The binder covers a surface made mostly of loops on a ubiquitin-like domain-containing protein from Emiliania huxleyi. One loop presents prolines, a glycine, a phenylalanine and an arginine, another carries acidic side chains, and a neighbouring helix adds leucines.

Target sequence: FQIFYRYEGRTKALDVAPSDSILLVMLKIQSKEGVPPGFQRLSYSSKPLEADRTVADYGIKKAATIHV

The binder is an antibody Fv with a heavy chain (HC) and a light chain (LC).

Starting design: VH: EVQLVESGGGLVQPGGSLRLSCAASGFTLRSYEIHWVRQAPGKGLEWVASIFAYSGTTYYADSVKGRFTISADTSKNTAYLQMNSLRAEDTAVYYCARFNGGDLEYWGQGTLVTVSS VL: DIQMTQSPSSLSASVGDRVTITCRASQRVYGNNQLAWYQQKPGKAPKLLIYSASTLASGVPSRFSGSRSGTDFTLTISSLQPEDFATYYCQQANSDYTLTFGQGTKVEIK

Backbone model:
Amino acid sequence: FQIFYRYEGRTKALDVAPSDSILLVMLKIQSKEGVPPGFQRLSYSSKPLEADRTVADYGIKKAATIHV
Amino acid sequence: EVQLVESGGGLVQPGGSLRLSCAASGFTLRSYEIHWVRQAPGKGLEWVASIFAYSGTTYYADSVKGRFTISADTSKNTAYLQMNSLRAEDTAVYYCARFNGGDLEYWGQGTLVTVSS
Amino acid sequence: DIQMTQSPSSLSASVGDRVTITCRASQRVYGNNQLAWYQQKPGKAPKLLIYSASTLASGVPSRFSGSRSGTDFTLTISSLQPEDFATYYCQQANSDYTLTFGQGTKVEIK
């Protein structure tokens, strides 16, 4: 399903699955923005996201926006 | 809770070898970069090496390249620093730390390595 | 690699003083703002205070703040407390994940 990420004042779409790790989300963002996972700090609803957890673990659903 | 615990430090003669361990708990080590940072007595912090176990990618400071090897055993959730051809200038407290977002938020307590003839 | 020049190397101040520590990068750091500040007390591991130049780490008192002007980064303690006796380091990460630390600033309480 589709979510959004906000990076440097811009919002872009990203396709994810509930079972995707946050590390995989970071790797997808790297593919689009060129930012390595180690330089990413992701949050959702003001909660920092841990790379070893999943999209489902944070309750991130269709059309949600995460911040980079 | 996220924890990193270093072990394996001690006294070793120049030219000797030592292996340090960094046991991680509260997180999956494979998903993060693990860095070794050392501090000589009375001196500042010096970066030594890093590993991203997910990809197997490693990096080394020039001062240790060819002598130190960083590795990980993801089944034990542990990173290692194999130190060979040790020199007096390698004497330091060695910390392992977890890298994320450009910084090292979680550090171990450190393990002392003394290289002395 | 980016060189980090930290100043002063030491300072002595009274409780309640405003303290400023500067770190200068030899060139732009990642994203212009990927710089961290650490506090280290004797015999302890460093503790993250500030990340992304100006964002406080969890549990860090609001008297600590960070700022950037170009390649110059500043850590400020607005009202120095006795527990702030420590050495402070700045740190950046190169694009190849190698890290560079400033030389450190020792803060002594009068």

Numbering is sequential along each chain and follows no antibody scheme. Binder residues carry HC or LC, and all others belong to the target. At the start, CDR-H1 lies against target E50, A51 and D52, and CDR-H2 against L23 and L27. CDR-H3 reaches G38, R41 and E50, while the light chain covers V35, P36, F39 and R41.

Every structure and binding effect described here is predicted by computation, not measured. Each trial is made on, and compared with, the best design so far, called the template.

## Trial 1: HC G26E

Problem: Is HC G26E, in CDR-H1, predicted to weaken binding?

Solution: No, modelled binding looks unaffected. Neither glycine nor glutamate keeps a contact with the target, so the added charge appears to have no partner there. The starting design remains the template.

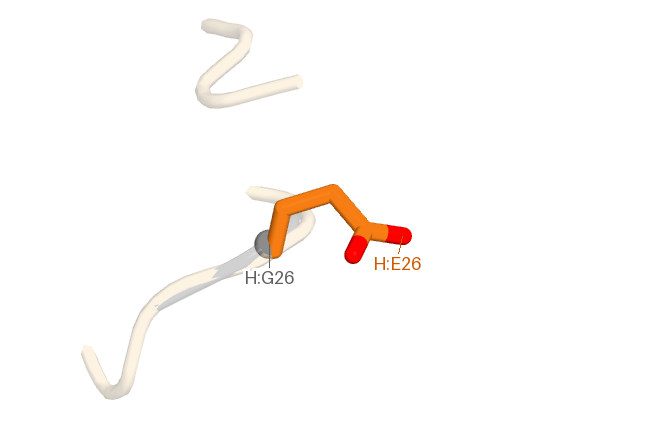
HC G26E is shown with no target residue near enough to draw; in close-ups the old side chain is gray, the new one orange and target residues blue. Only one of the repeated predictions is pictured each time, with dashes for its possible hydrogen bonds; some don't hold up in repeat predictions, and the text doesn't count them.

## Trial 2: HC F27W and LC Q34F

Problem: What is the predicted binding consequence of HC F27W in CDR-H1 together with LC Q34F in CDR-L1?

Solution: Improvement. LC Q34 only grazes target F39, whereas LC F34 packs against it, a pairing that can bury two nonpolar rings. HC position 27 just brushes target D52 with either side chain. Elsewhere, LC Y97 gains packing and a hydrogen bond with the backbone of target G38, and LC Y30 leaves V35. The contacts point toward the light-chain edit, but this trial cannot divide the credit. Both edits enter the template.

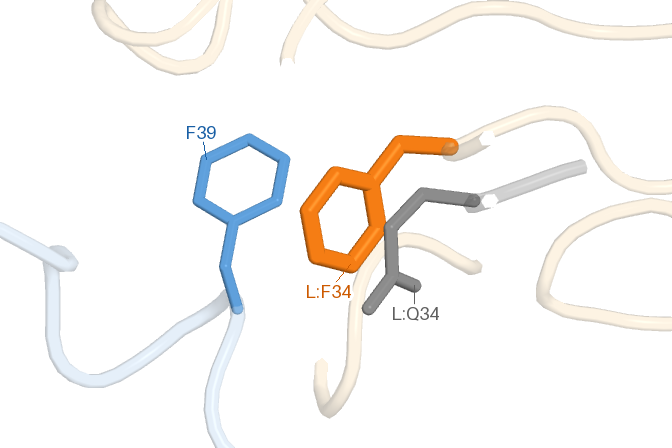
LC Q34F is shown with target F39.

## Trial 3: LC F34G

Problem: Put plainly, does LC F34G help or harm predicted binding?

Solution: It harms it. Glycine has no side chain to lay against target F39, and LC Y97 also loses its contacts with G38. A new backbone hydrogen bond between HC G101 and target Q40 does not make up the difference. This suggests that the LC F34 ring contributes in its own right, and it stays.

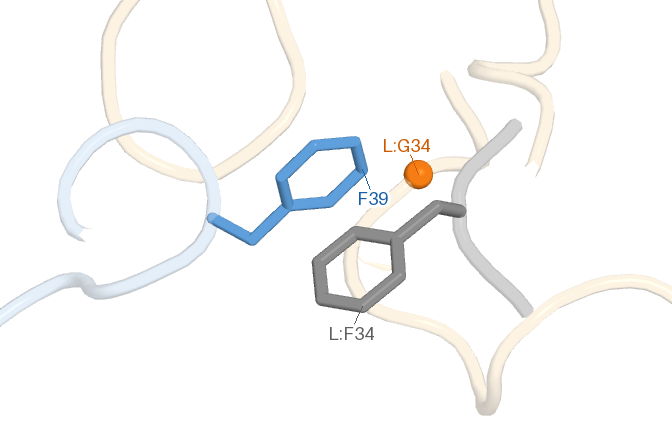
LC F34G is shown with target F39.

## Trial 4: HC N100Q

Problem: Is HC N100Q, in CDR-H3, expected to weaken binding?

Solution: No, it is predicted to strengthen it. HC N100 uses its backbone to hydrogen-bond with target R41, whereas HC Q100 bonds to the backbone of P37 and Q40. HC Y32 also gains a hydrogen bond to target D52. Glutamine carries the same neutral amide one carbon farther out, which probably lets it reach the loop's main chain. The edit joins the template.

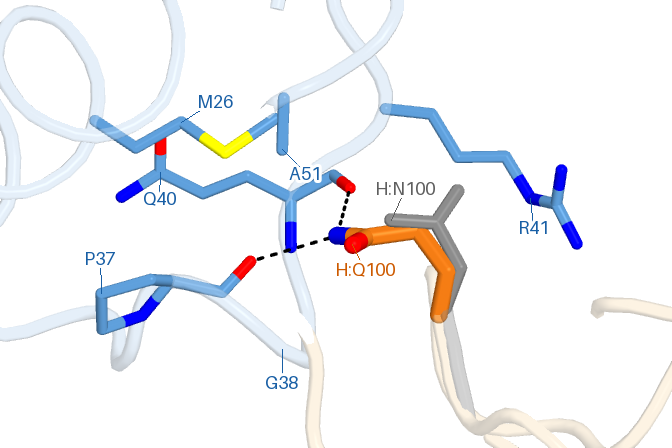
HC N100Q is shown among target M26, P37, G38, Q40, R41 and A51.

## Trial 5: HC S55L

Problem: What verdict describes the predicted binding effect of HC S55L, in CDR-H2?

Solution: None. Neither serine nor leucine stays in touch with the target, so the extra nonpolar surface seems to find nothing to cover. The template keeps serine.

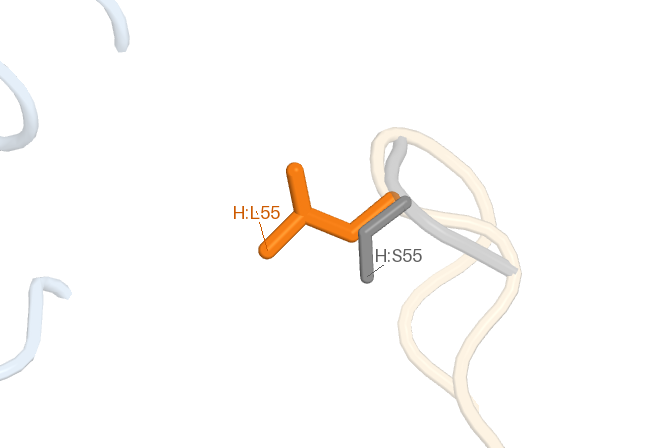
HC S55L is shown with no target residue close enough to draw.

## Trial 6: HC T28N

Problem: Does HC T28N, in CDR-H1, help or harm modelled binding?

Solution: Neither, really. Both residues rest against target D52 and hydrogen-bond to it through their own backbone. A main-chain bond can survive a change of side chain, which likely explains the tolerance. The template is unchanged.

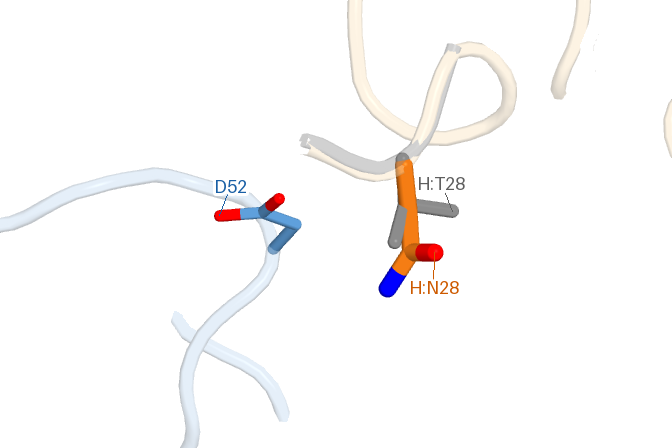
HC T28N is shown with target D52.

## Trial 7: LC Y97L

Problem: Does LC Y97L, in CDR-L3, weaken predicted binding?

Solution: No, it looks about the same. Tyrosine lies against target P36, G38 and F39 and hydrogen-bonds to the G38 backbone, while leucine keeps only the F39 contact. HC F99 also loses touch with target F39, and LC Y30 with P36. The contacts do not explain why these losses cost so little. Tyrosine stays.

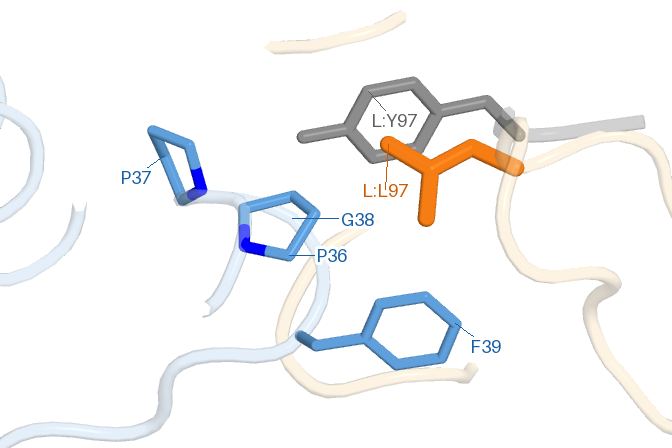
LC Y97L is shown with target P36, P37, G38 and F39.

## Trial 8: LC Y97I

Problem: What effect is LC Y97I expected to have on binding?

Solution: None. Like leucine, isoleucine touches only target F39, and LC Y30 again leaves P36. The backbone of HC Q100 gains a hydrogen bond to target R41. Both replacements suggest that a sizeable nonpolar side chain against F39 is enough here, without the ring or hydroxyl. The template is unchanged.

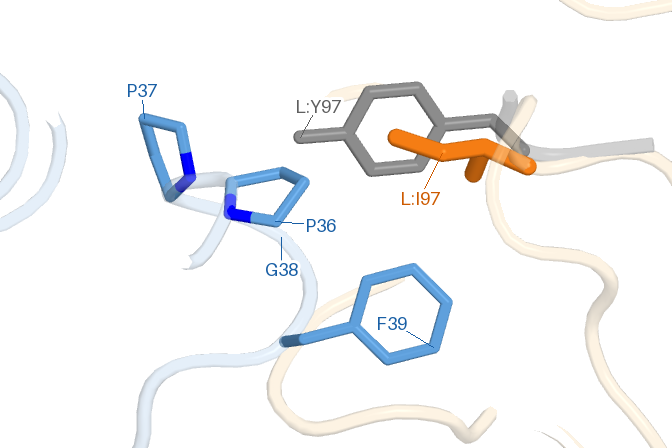
LC Y97I is shown with target P36, P37, G38 and F39.

## Trial 9: HC Q100D

Problem: Is HC Q100D predicted to help or harm binding?

Solution: It harms predicted binding. Aspartate loses glutamine's hydrogen bonds to the backbone of target P37 and Q40, and puts a negative charge near E50. A carboxylate cannot donate hydrogen bonds as an amide does, so lost bonding and repulsion may both contribute. Glutamine stays.

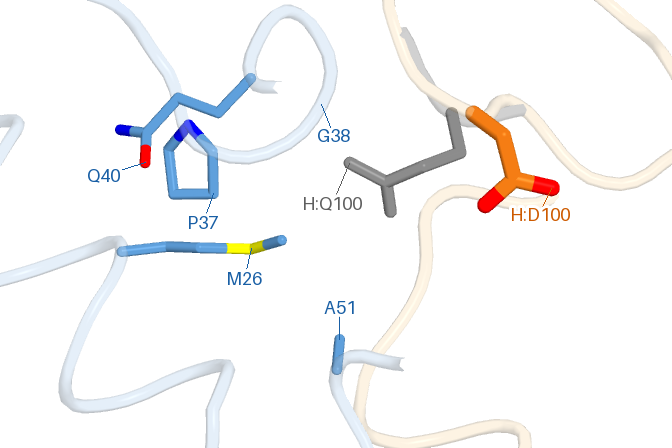
HC Q100D is shown among target M26, P37, G38, Q40 and A51.

## Trial 10: HC D103E

Problem: Does HC D103E, in CDR-H3, weaken computed binding?

Solution: No, the prediction is about the same. Either acid forms a salt bridge with target R41, whose long, flexible side chain can presumably accommodate the extra carbon. The template keeps aspartate.

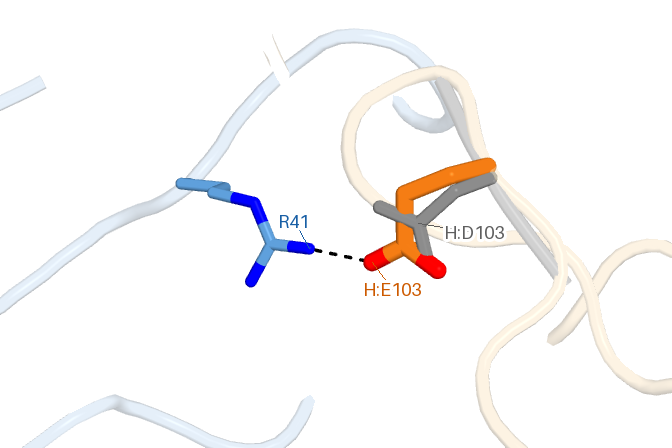
HC D103E is shown with target R41.

## Trial 11: HC F99A

Problem: What word sums up the predicted binding consequence of HC F99A, in CDR-H3?

Solution: Decline, and a large one. Phenylalanine sits against target G38 and F39. With alanine, the binder cannot be placed reliably on the target, so no new contacts can be described. A methyl group may be too small to fill the space against this loop. The edit is dropped.

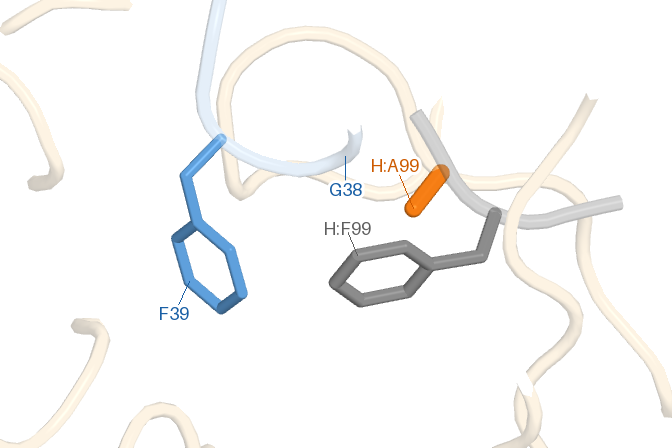
HC F99A is shown with target G38 and F39.

## Trial 12: HC F99I

Problem: Put plainly, does HC F99I help or harm predicted binding?

Solution: It helps. Isoleucine keeps the packing against target G38 and F39 while neighbouring contacts shift. The backbone of HC Q100 bonds to target R41, HC G101 makes a backbone-to-backbone bond with Q40, and HC F52 reaches P37. Meanwhile, LC Y30 leaves target P36 and F39, and LC Y97 loses its hydrogen bond to G38. Isoleucine may supply the bulk that alanine lacks while letting CDR-H3 settle better than the ring does. The edit enters the template.

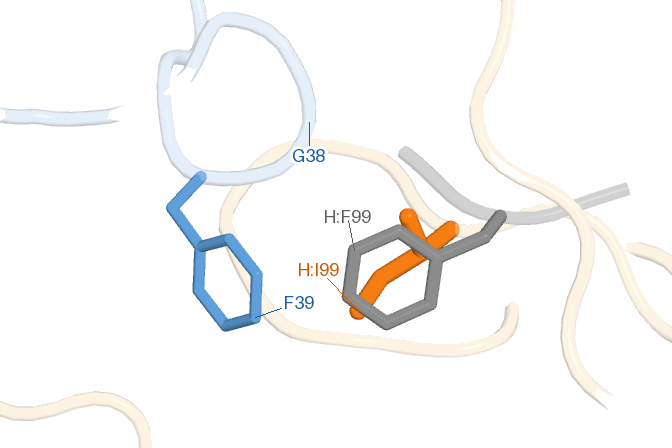
HC F99I is shown with target G38 and F39.

## Trial 13: HC Y32K

Problem: Is HC Y32K, in CDR-H1, predicted to weaken binding?

Solution: Yes, greatly. Tyrosine hydrogen-bonds to target E50, D52 and the A51 backbone, and lies against A51 and D52. Lysine merely skims E50 and A51. HC T28 loses its hold on target D52 and HC S31 leaves A51, though that serine gains a hydrogen bond to D52. A positive charge might seem to suit an acidic loop, but it apparently cannot replace tyrosine's shape and bonding. Tyrosine stays.

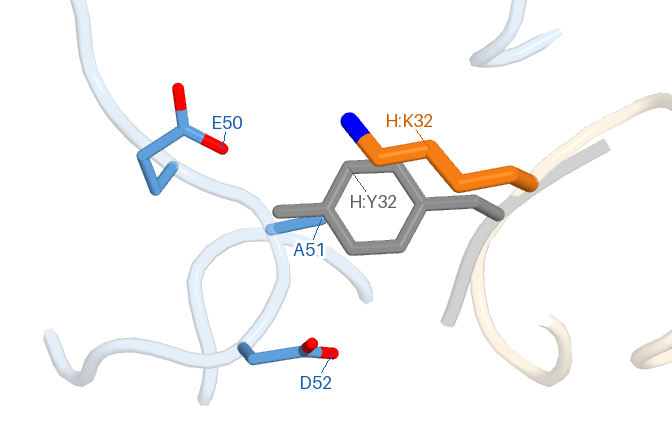
HC Y32K is shown with target E50, A51 and D52.

## Trial 14: HC F52N

Problem: What is the modelled binding effect of HC F52N, in CDR-H2?

Solution: None. Phenylalanine touches target L23, L27 and P37, while asparagine makes no lasting contact. HC Y54 picks up target P37, which may partly offset the loss. The template keeps phenylalanine.

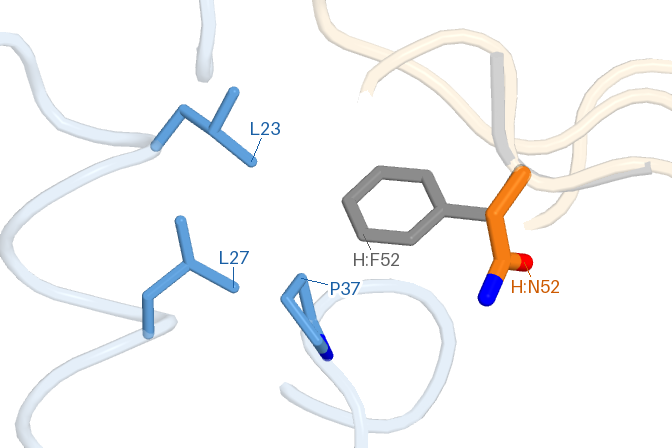
HC F52N is shown with target L23, L27 and P37.

## Trial 15: HC Q100E

Problem: Does HC Q100E help or harm predicted binding?

Solution: It harms it severely. Glutamate keeps the backbone hydrogen bond to target R41, but loses the bonds to P37 and Q40 and brings a negative charge close to E50. HC G101 also loses its bond to target Q40. Glutamate is nearly the same shape as glutamine, so charge and the missing amide donor are the likely causes, as with aspartate. Glutamine stays.

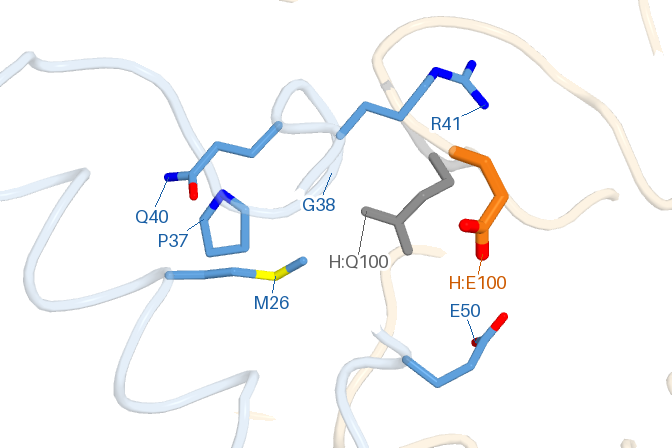
HC Q100E is shown among target M26, P37, G38, Q40, R41 and E50.

## Trial 16: HC S31Y and HC I99V

Problem: Do HC S31Y in CDR-H1 and HC I99V in CDR-H3 together weaken predicted binding?

Solution: Yes, they do. HC Y31 keeps serine's contacts with target A51 and D52 and adds L23, while the shorter HC V99 keeps G38 but loses F39. HC T28 also loses its contacts with target D52, and HC Y32 its bond to the A51 backbone. The added tyrosine may displace CDR-H1, or valine may leave a gap, but neither edit is tested alone. Both are dropped.

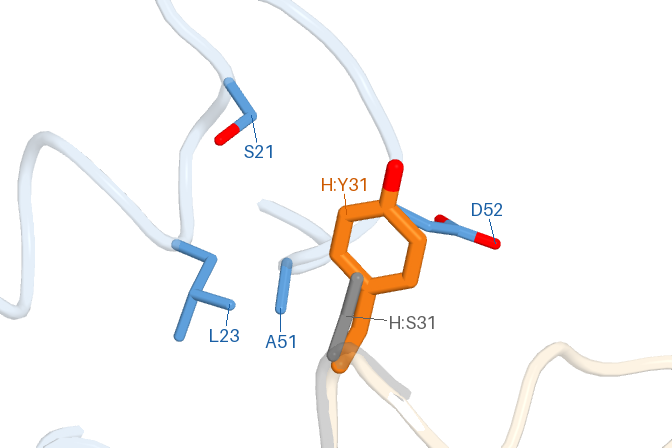
HC S31Y is shown with target S21, L23, A51 and D52.

## The final design

The best design is the template from trial 12, carrying HC F27W, HC F99I, HC N100Q and LC Q34F. It is predicted to bind far better than the starting design, and its interface is modelled with confidence.

Final design: VH: EVQLVESGGGLVQPGGSLRLSCAASGWTLRSYEIHWVRQAPGKGLEWVASIFAYSGTTYYADSVKGRFTISADTSKNTAYLQMNSLRAEDTAVYYCARIQGGDLEYWGQGTLVTVSS VL: DIQMTQSPSSLSASVGDRVTITCRASQRVYGNNFLAWYQQKPGKAPKLLIYSASTLASGVPSRFSGSRSGTDFTLTISSLQPEDFATYYCQQANSDYTLTFGQGTKVEIK

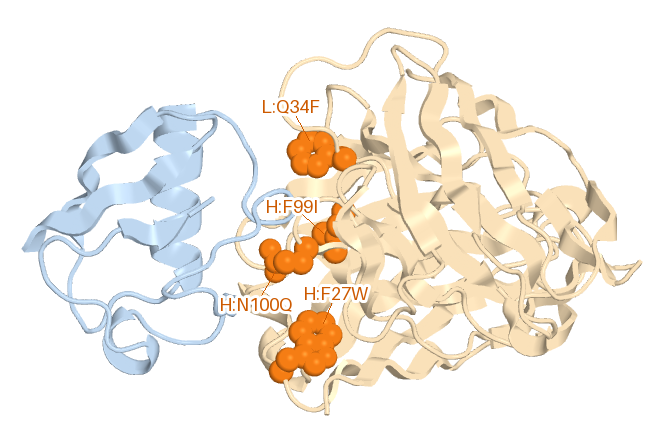
The whole final complex is shown with the target pale blue, the binder pale orange and the side chains that differ from the start as orange spheres.

## What this target wants

Around target G38 and F39, the predictions favor substantial nonpolar side chains: isoleucine at HC 99 and phenylalanine at LC 34, with LC A93, LC Y97 and LC L99 also lining the patch. They favor hydrogen bonds to that loop's backbone too, made by the neutral amide of HC Q100 and the main chain of HC G101 and HC G102.

At the acidic loop, the favored design keeps HC Y32 for both packing and hydrogen bonding. Salt bridges join HC R98, which no trial varies, to target E50, and either acid at HC 103 to target R41.

The predictions argue against an acid at HC 100, lysine at HC 32, alanine at HC 99, glycine at LC 34, and the combination of HC S31Y with HC I99V. They tolerate the replacements tried at HC 26, HC 28, HC 52, HC 55 and LC 97, without a clear gain from any.